User: The target is the bacterial competence protein ComEA: MRSPFVFLLLSLCFLGSAEAREKLDCPEQININTADFDGFRCLKGVGKKRAEALLQYRAEHGPFVSPMGVAAVLGEKLALRLRYRLQVGN

The starting binder is a nanobody: QVQLQESGGGLVQAGGSLRLSCAASGNIGSIYLRGWYRQAPGKEREFVAGIFWDGSIFYADSVKGRFTISRDNAKNTVYLQMNSLKPEDTAVYYCAVLIVSRPRSDDITSYWGQGTQVTVSS

This is the structural model for those sequences.
Amino acid sequence: MRSPFVFLLLSLCFLGSAEAREKLDCPEQININTADFDGFRCLKGVGKKRAEALLQYRAEHGPFVSPMGVAAVLGEKLALRLRYRLQVGN
Amino acid sequence: QVQLQESGGGLVQAGGSLRLSCAASGNIGSIYLRGWYRQAPGKEREFVAGIFWDGSIFYADSVKGRFTISRDNAKNTVYLQMNSLKPEDTAVYYCAVLIVSRPRSDDITSYWGQGTQVTVSS
Repeated sequence: MRSPFVFLLLSLCFLGSAEAREKLDCPEQININTADFDGFRCLKGVGKKRAEALLQYRAEHGPFVSPMGVAAVLGEKLALRLRYRLQVGN
Repeated sequence: QVQLQESGGGLVQAGGSLRLSCAASGNIGSIYLRGWYRQAPGKEREFVAGIFWDGSIFYADSVKGRFTISRDNAKNTVYLQMNSLKPEDTAVYYCAVLIVSRPRSDDITSYWGQGTQVTVSS
């Protein structure tokens, strides 16, 4: 084994990568009553802040009655853009 | 093309009621949301209440329990029943519709009525 200097330089290359994690394994339909944080982040336009807001809203108000109920958190335009990705399940 | 005809605004004392109407004509089959917005002097326009194409209804927190949105599909008309009015409800109220040109499109176009003044005096 040569100098630890070589491993330090290689470690810098790895540490310099701030790439985001790979894409979530996302289903086409998201059940908004069972989704966790990562589940909500499958929805285009729903990042960390909106996913946390959806979780909090559901905890405070109970299960969504309809898919468009997300408009209370996401607003009407984003809810409409997502309309085919949302379900309430059983 | 969608045309909107609003009515029902006016002056009312605090605690009173008003009913706004908005009739839609033209290409109404593309409407995915019918709603009411309001704008008070010096403030940004804000959402009040809406009905989605599937019949789902939602309200702004500030009006829940006091305002009721409803529709008459035969007349292509939505109503906003405003009860227990407060001076802070004073605003120009706008009827709006959100249109999606194709069932799977993300393109959303808004059409707005002319606005109707609601003034609530104490």

Where do they meet?

Reply: Every structure and outcome here is a computational prediction, with no assay behind it. Residues are numbered sequentially along each chain, not by an antibody scheme.

The site is mostly helical. The binder's CDR2 covers target Met68, Ala71 and Leu80, its CDR3 lies along target Lys77 to Tyr84, and its CDR1 meets target Glu76, Leu80 and Arg83. Framework Tyr37 hydrogen-bonds to target Glu76.

User: Give me a call on phenylalanine in place of Leu33, which rests against target Glu76 from CDR1: keep, cut, or indifferent?

Reply: Cut; predicted binding worsens sharply. No reliable pose emerges, so contacts cannot explain why the ring fails in this particular sequence.

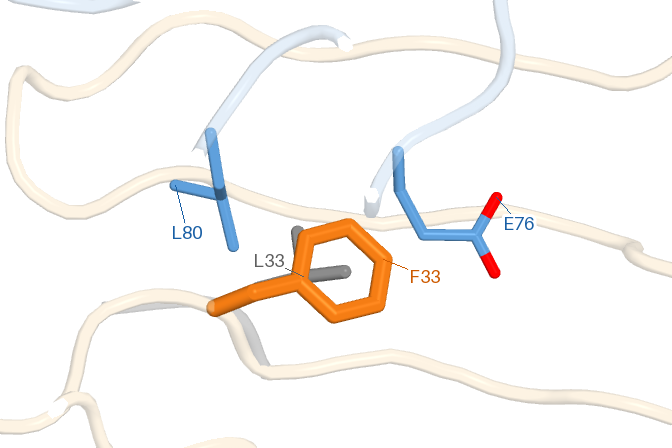
Phenylalanine (orange) in place of Leu33 (gray), overlaid on the earlier pose, with target Glu76 and Leu80 (blue). Each close-up shows one of several predicted models, with close polar atoms joined by dashes; only those that persist from model to model count as bonds in the text.

User: In CDR3, Arg104 lies against target Tyr84. Would tyrosine in its place bind less well than the starting design?

Reply: No, it is predicted to bind better, and becomes the current lead. Tyr104 also meets target Tyr84, and one aromatic ring probably suits another. Binder Ile31 picks up target Arg83, while binder Tyr32 stops packing against target Leu80 and Arg83.

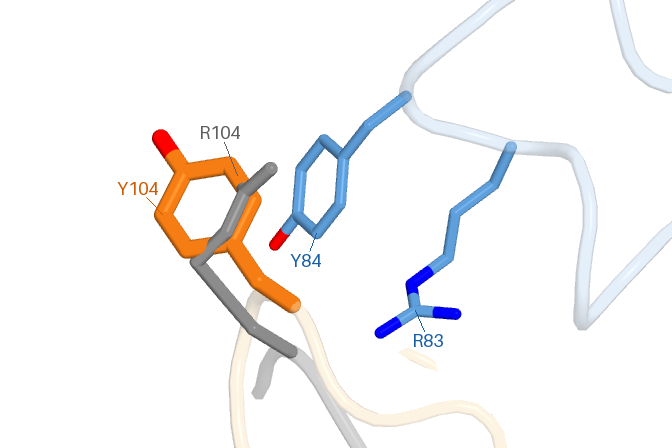
Tyrosine in place of Arg104, with target Arg83 and Tyr84.

User: Binder Asp54 now hydrogen-bonds to target Ser66, and binder Ser105 grazes target Arg83. Before I order asparagine in place of Asp54 and tyrosine in place of Ser105, do they hurt binding?

Reply: Yes, predicted binding suffers badly. Without a dependable pose, the cause is unclear, and neither mutation can be blamed alone.

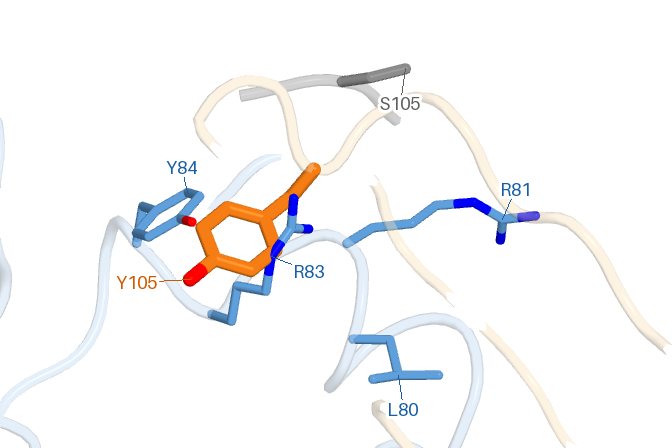
Tyrosine in place of Ser105, overlaid on the earlier pose, with target Leu80, Arg81, Arg83 and Tyr84.

User: Keep or cut phenylalanine in place of Tyr104, beside target Tyr84, plus glutamate in place of Ser110, a CDR3 residue with no lasting contact?

Reply: Keep both; modelled binding improves. Phe104 holds target Tyr84 without needing a hydroxyl, and Glu110 forms a salt bridge with target Lys77. The charge pairing plausibly helps, though this step does not separate the mutations.

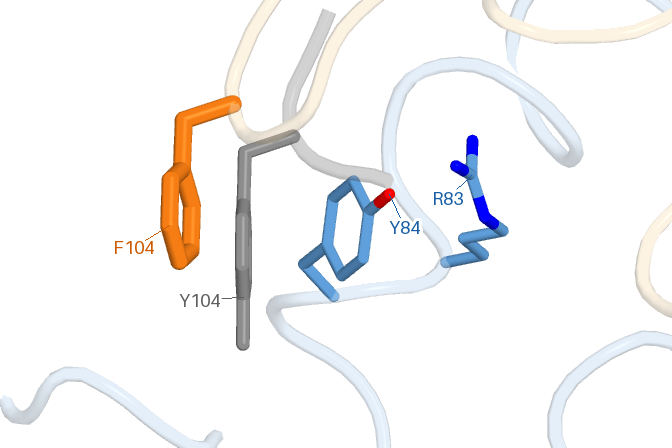
Phenylalanine in place of Tyr104, with target Arg83 and Tyr84.

User: Binder Ser56 hydrogen-bonds to target Ser66, and binder Asp106 makes a salt bridge with target Lys44. Would aspartate in place of Ser56 and serine in place of Asp106 bind less well than the current lead?

Reply: Yes, far less well in the prediction, which finds no trustworthy pose. Losing the salt bridge could matter, as could placing a charge near the target's nonpolar Met68.

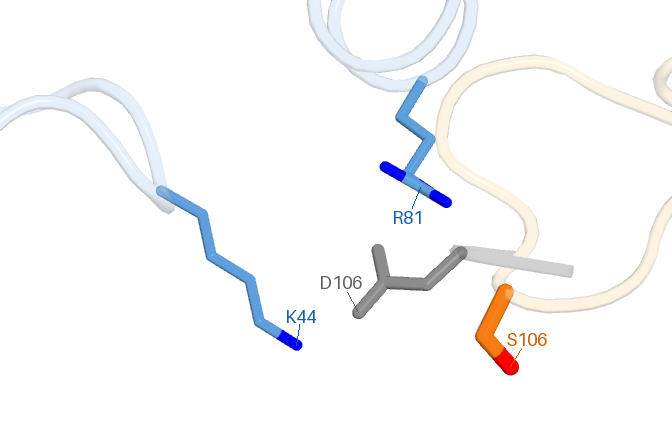
Serine in place of Asp106, overlaid on the earlier pose, with target Lys44 and Arg81.

User: Consider tryptophan in place of Ser56, phenylalanine in place of Pro103 and arginine in place of Ile108. On the target, the serine bonds to Ser66, the proline brushes Tyr84, and the isoleucine nestles against Lys77, Leu80 and Arg81. Does this hurt?

Reply: Yes, computed binding suffers greatly, and the nanobody docks differently. Trp56 meets target Gly89, Phe103 meets target Pro67, and Arg108 skims target Tyr57, His61 and Pro63. Arginine may be unwelcome between two positive target residues, but the other mutations could contribute.

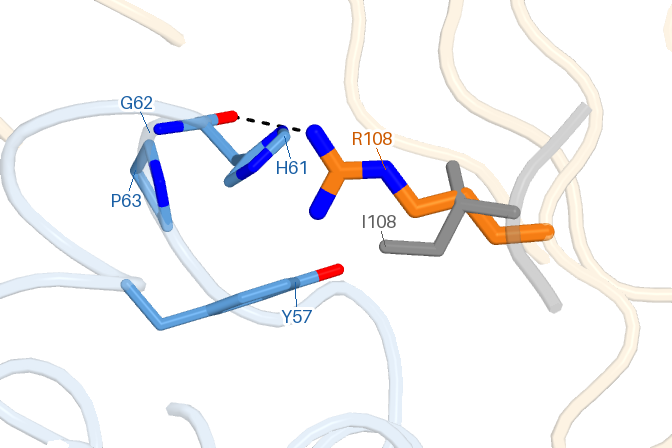
Arginine in place of Ile108, with the old binder overlaid on the new pose near target Tyr57, His61 and Pro63.

User: What is your call on threonine in place of Ser56, tyrosine in place of Phe58 and glutamate in place of Pro103? The old residues respectively bond to target Ser66, cover target Ala71 and Ala72, and brush target Tyr84.

Reply: Keep all three; predicted binding improves. Thr56 retains the hydrogen bond and also packs against target Met68, perhaps through its added methyl. Tyr58 extends beyond the alanines to target Gly75 and Glu76, while Glu103 only grazes target Arg83 and Tyr84. Broader CDR2 packing is a likely reason, though no mutation is isolated.

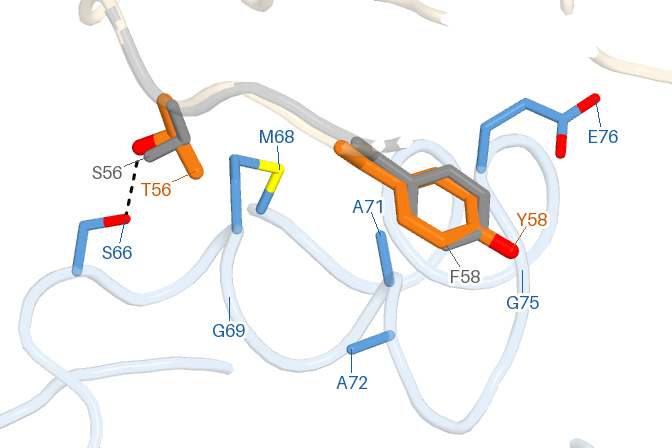
Tyrosine in place of Phe58 and threonine in place of Ser56, with target Ser66, Met68, Ala71, Ala72, Gly75 and Glu76.

User: Would tyrosine in place of Ile31, against target Arg83, with phenylalanine in place of Tyr58, on the patch just described, bind less well?

Reply: No, about as well by prediction, so the current lead stays. Both positions keep their partners, although binder Phe104 loses target Tyr84. The hydroxyl at 58 seems unnecessary for reaching that patch, but opposing effects could be cancelling.

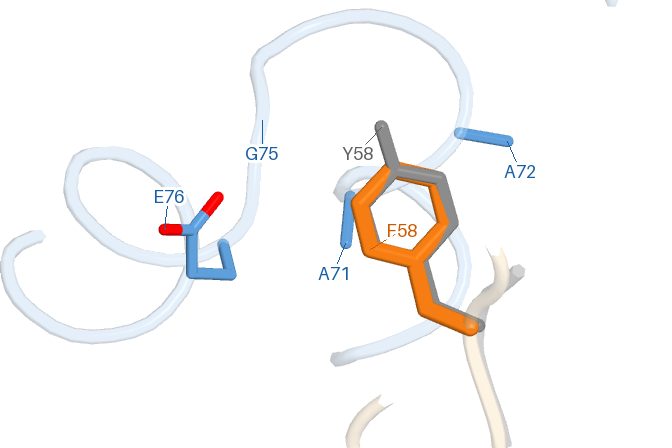
Phenylalanine in place of Tyr58, with target Ala71, Ala72, Gly75 and Glu76.

User: In CDR2, Phe52 touches target Met68, Ala71, Glu76 and Leu80. Does it hurt to put leucine there, with histidine in place of Ile31, on target Arg83, and tyrosine in place of Phe104, on target Tyr84?

Reply: Yes, modelled binding falls steeply. Leu52 retains only target Met68, His31 moves to target Tyr84, and Tyr104 loses steady contact. Binder Thr56 also loses its hydrogen bond amid other rearrangements. Leucine may be too small to replace the ring, though three mutations share this result.

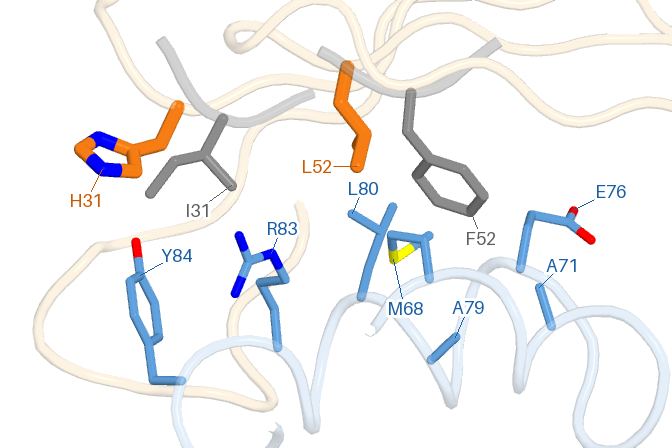
Leucine in place of Phe52 and histidine in place of Ile31, with target Met68, Ala71, Glu76, Leu80, Arg83 and Tyr84.

User: Keep or cut tyrosine in place of Ile31 with phenylalanine in place of Leu33? These CDR1 positions touch target Arg83 and Glu76, respectively.

Reply: Keep; computed binding improves, making this the current lead. Both rings retain those partners. Binder Phe52 gains target Ala79, while binder Phe47 loses target Glu76. The larger side chains may fill the interface better. Phe33 fares badly alone in the starting design, so its value appears to depend on the surrounding sequence.

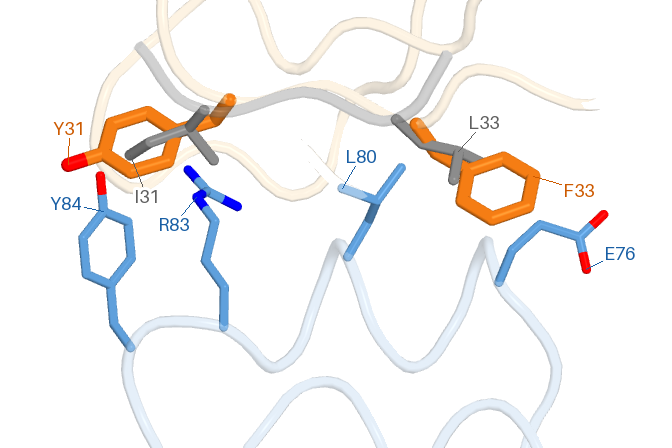
Phenylalanine in place of Leu33 and tyrosine in place of Ile31, with target Glu76, Leu80, Arg83 and Tyr84.

User: Would alanine in place of Phe52, now against target Met68, Ala71, Glu76 and Ala79, bind less well?

Reply: Yes, it is expected to bind far less well. Ala52 reaches only target Met68. Binder Tyr58 gains packing and a backbone hydrogen bond there, but both it and binder Tyr37 lose packing against target Glu76. This single mutation suggests that the ring fills the site's center and supports its neighbors.

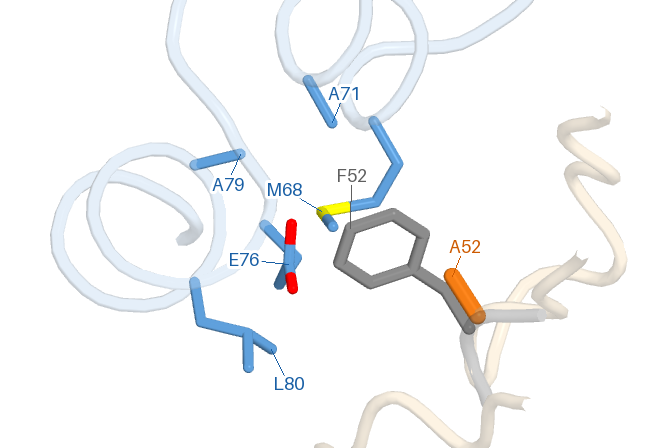
Alanine in place of Phe52, with target Met68, Ala71, Glu76, Ala79 and Leu80.

User: Before I order leucine in place of Asp54, which now only skims target Ser66 and Met68, does it hurt?

Reply: Yes, predicted binding suffers. Leu54 finds no stable partner, although binder Thr56 adds packing against target Ser66. The contacts do not explain the loss; aspartate may help shape the CDR2 turn.

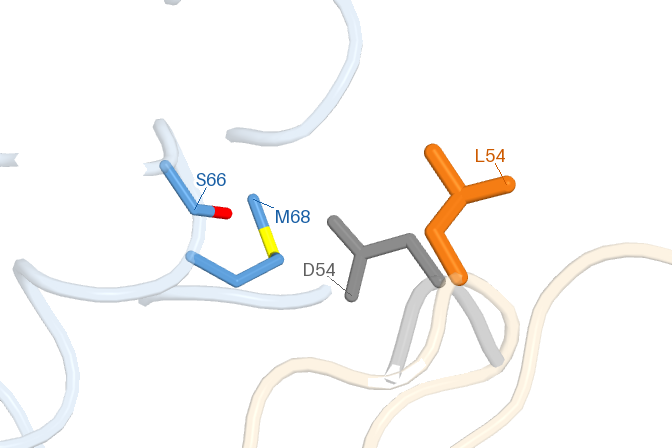
Leucine in place of Asp54, with target Ser66 and Met68.

User: Your call on isoleucine in place of Tyr32, which grazes target Leu80, and methionine in place of Phe52, on target Met68, Ala71, Glu76 and Ala79?

Reply: Cut; modelled binding is much worse. The pose shifts, neither new residue holds a contact, and binder Asp106 loses its salt bridge to target Lys44. Flexible methionine may be a poor substitute for a flat ring, although Ile32 could also be responsible.

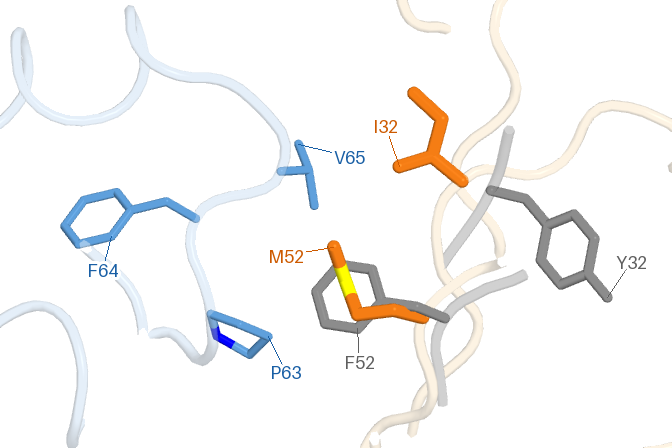
Methionine in place of Phe52 and isoleucine in place of Tyr32, with the old binder overlaid on the new pose near target Pro63, Phe64 and Val65.

User: Would isoleucine in place of Tyr32 with asparagine in place of Asp54 bind less well? The tyrosine lightly touches target Leu80, the aspartate target Ser66 and Met68.

Reply: Yes, predicted binding is far weaker. Neither replacement engages the target steadily, binder Phe52 loses target Ala79, and binder Leu98 loses target Lys77. One or both original residues may support the loops that make those contacts.

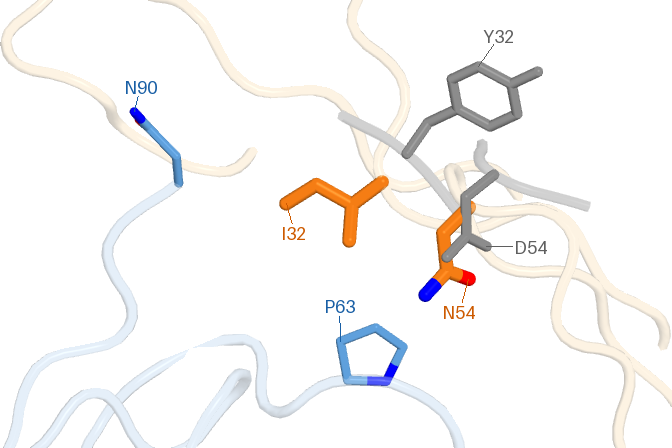
Asparagine in place of Asp54 and isoleucine in place of Tyr32, with the old binder overlaid on the new pose near target Pro63 and Asn90.

User: Does it hurt to restore serine in place of Thr56, which meets target Ser66 and Met68, and proline in place of Glu103, which brushes target Arg83?

Reply: Yes, computed binding declines. Both positions keep their contacts, so threonine's methyl is not required to reach target Met68. Binder Tyr58 loses target Glu76, however, suggesting an indirect effect of either reversal.

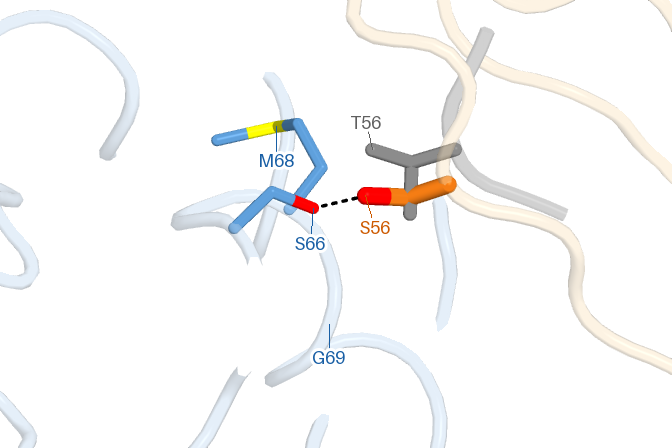
Serine in place of Thr56, with target Ser66, Met68 and Gly69.

User: Keep or cut isoleucine in place of Tyr31, on target Arg83, and phenylalanine in place of Ile108, against target Lys77, Leu80 and Arg81?

Reply: Cut; predicted binding worsens greatly. The pose changes, and neither new residue has a lasting contact. Earlier leads tolerate Ile31, so the bulkier ring at 108 is the likelier cause, though it is not tested alone.

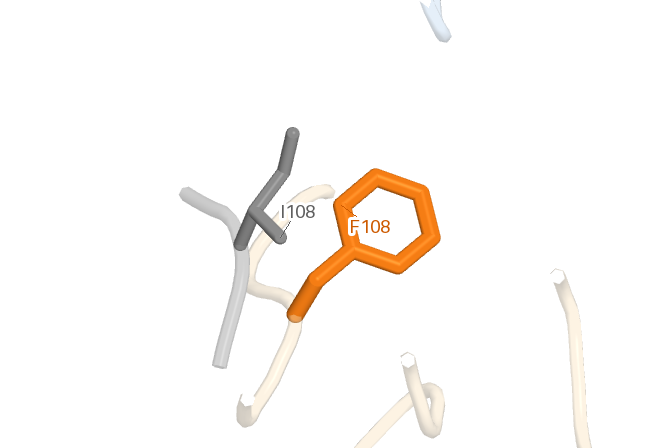
Phenylalanine in place of Ile108, with the old binder overlaid on the new pose.

User: Which design comes out best?

Reply: The current lead, carrying Tyr31, Phe33, Thr56, Tyr58, Glu103, Phe104 and Glu110. It is predicted to bind far better than the start, with a confidently modelled interface.

Its sequence is: QVQLQESGGGLVQAGGSLRLSCAASGNIGSYYFRGWYRQAPGKEREFVAGIFWDGTIYYADSVKGRFTISRDNAKNTVYLQMNSLKPEDTAVYYCAVLIVSREFSDDITEYWGQGTQVTVSS

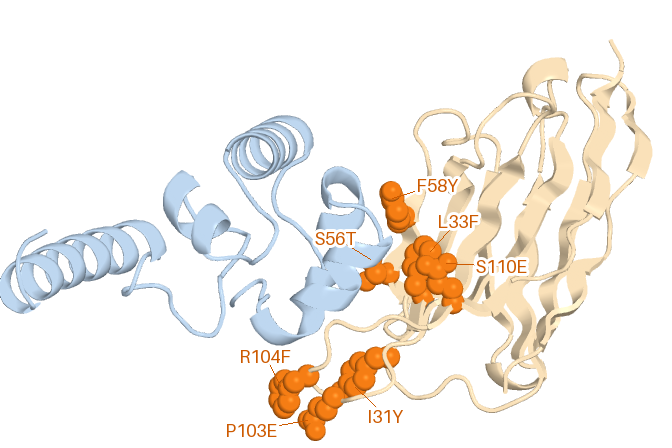
The final complex, with the target pale blue, the binder pale orange and side chains that differ from the start as orange spheres.

User: What does this target want from a binder?

Reply: The predictions favor an aromatic CDR2 core, with Phe52, Trp53 and Tyr58 covering the target surface around Met68, Ala71 and Leu80. Phe52 has the clearest individual support. Beside it, they favor a small hydroxyl residue, Thr56, bonded to target Ser66. Further rings surround the core: binder Phe33 and Tyr37 on target Glu76, binder Tyr31 on target Arg83, and binder Phe104 on target Tyr84. In CDR3, aliphatic Ile108 sits against target Leu80, while acidic Asp106 and Glu110 pair with target Lys44 and Lys77.

The predictions disfavor shrinking binder Phe52 or replacing binder Asp54, despite the latter's sparse contacts. On evidence from combined mutations only, they also discourage losing binder Tyr32 or Asp106, or adding bulk or charge at binder positions 56 and 108.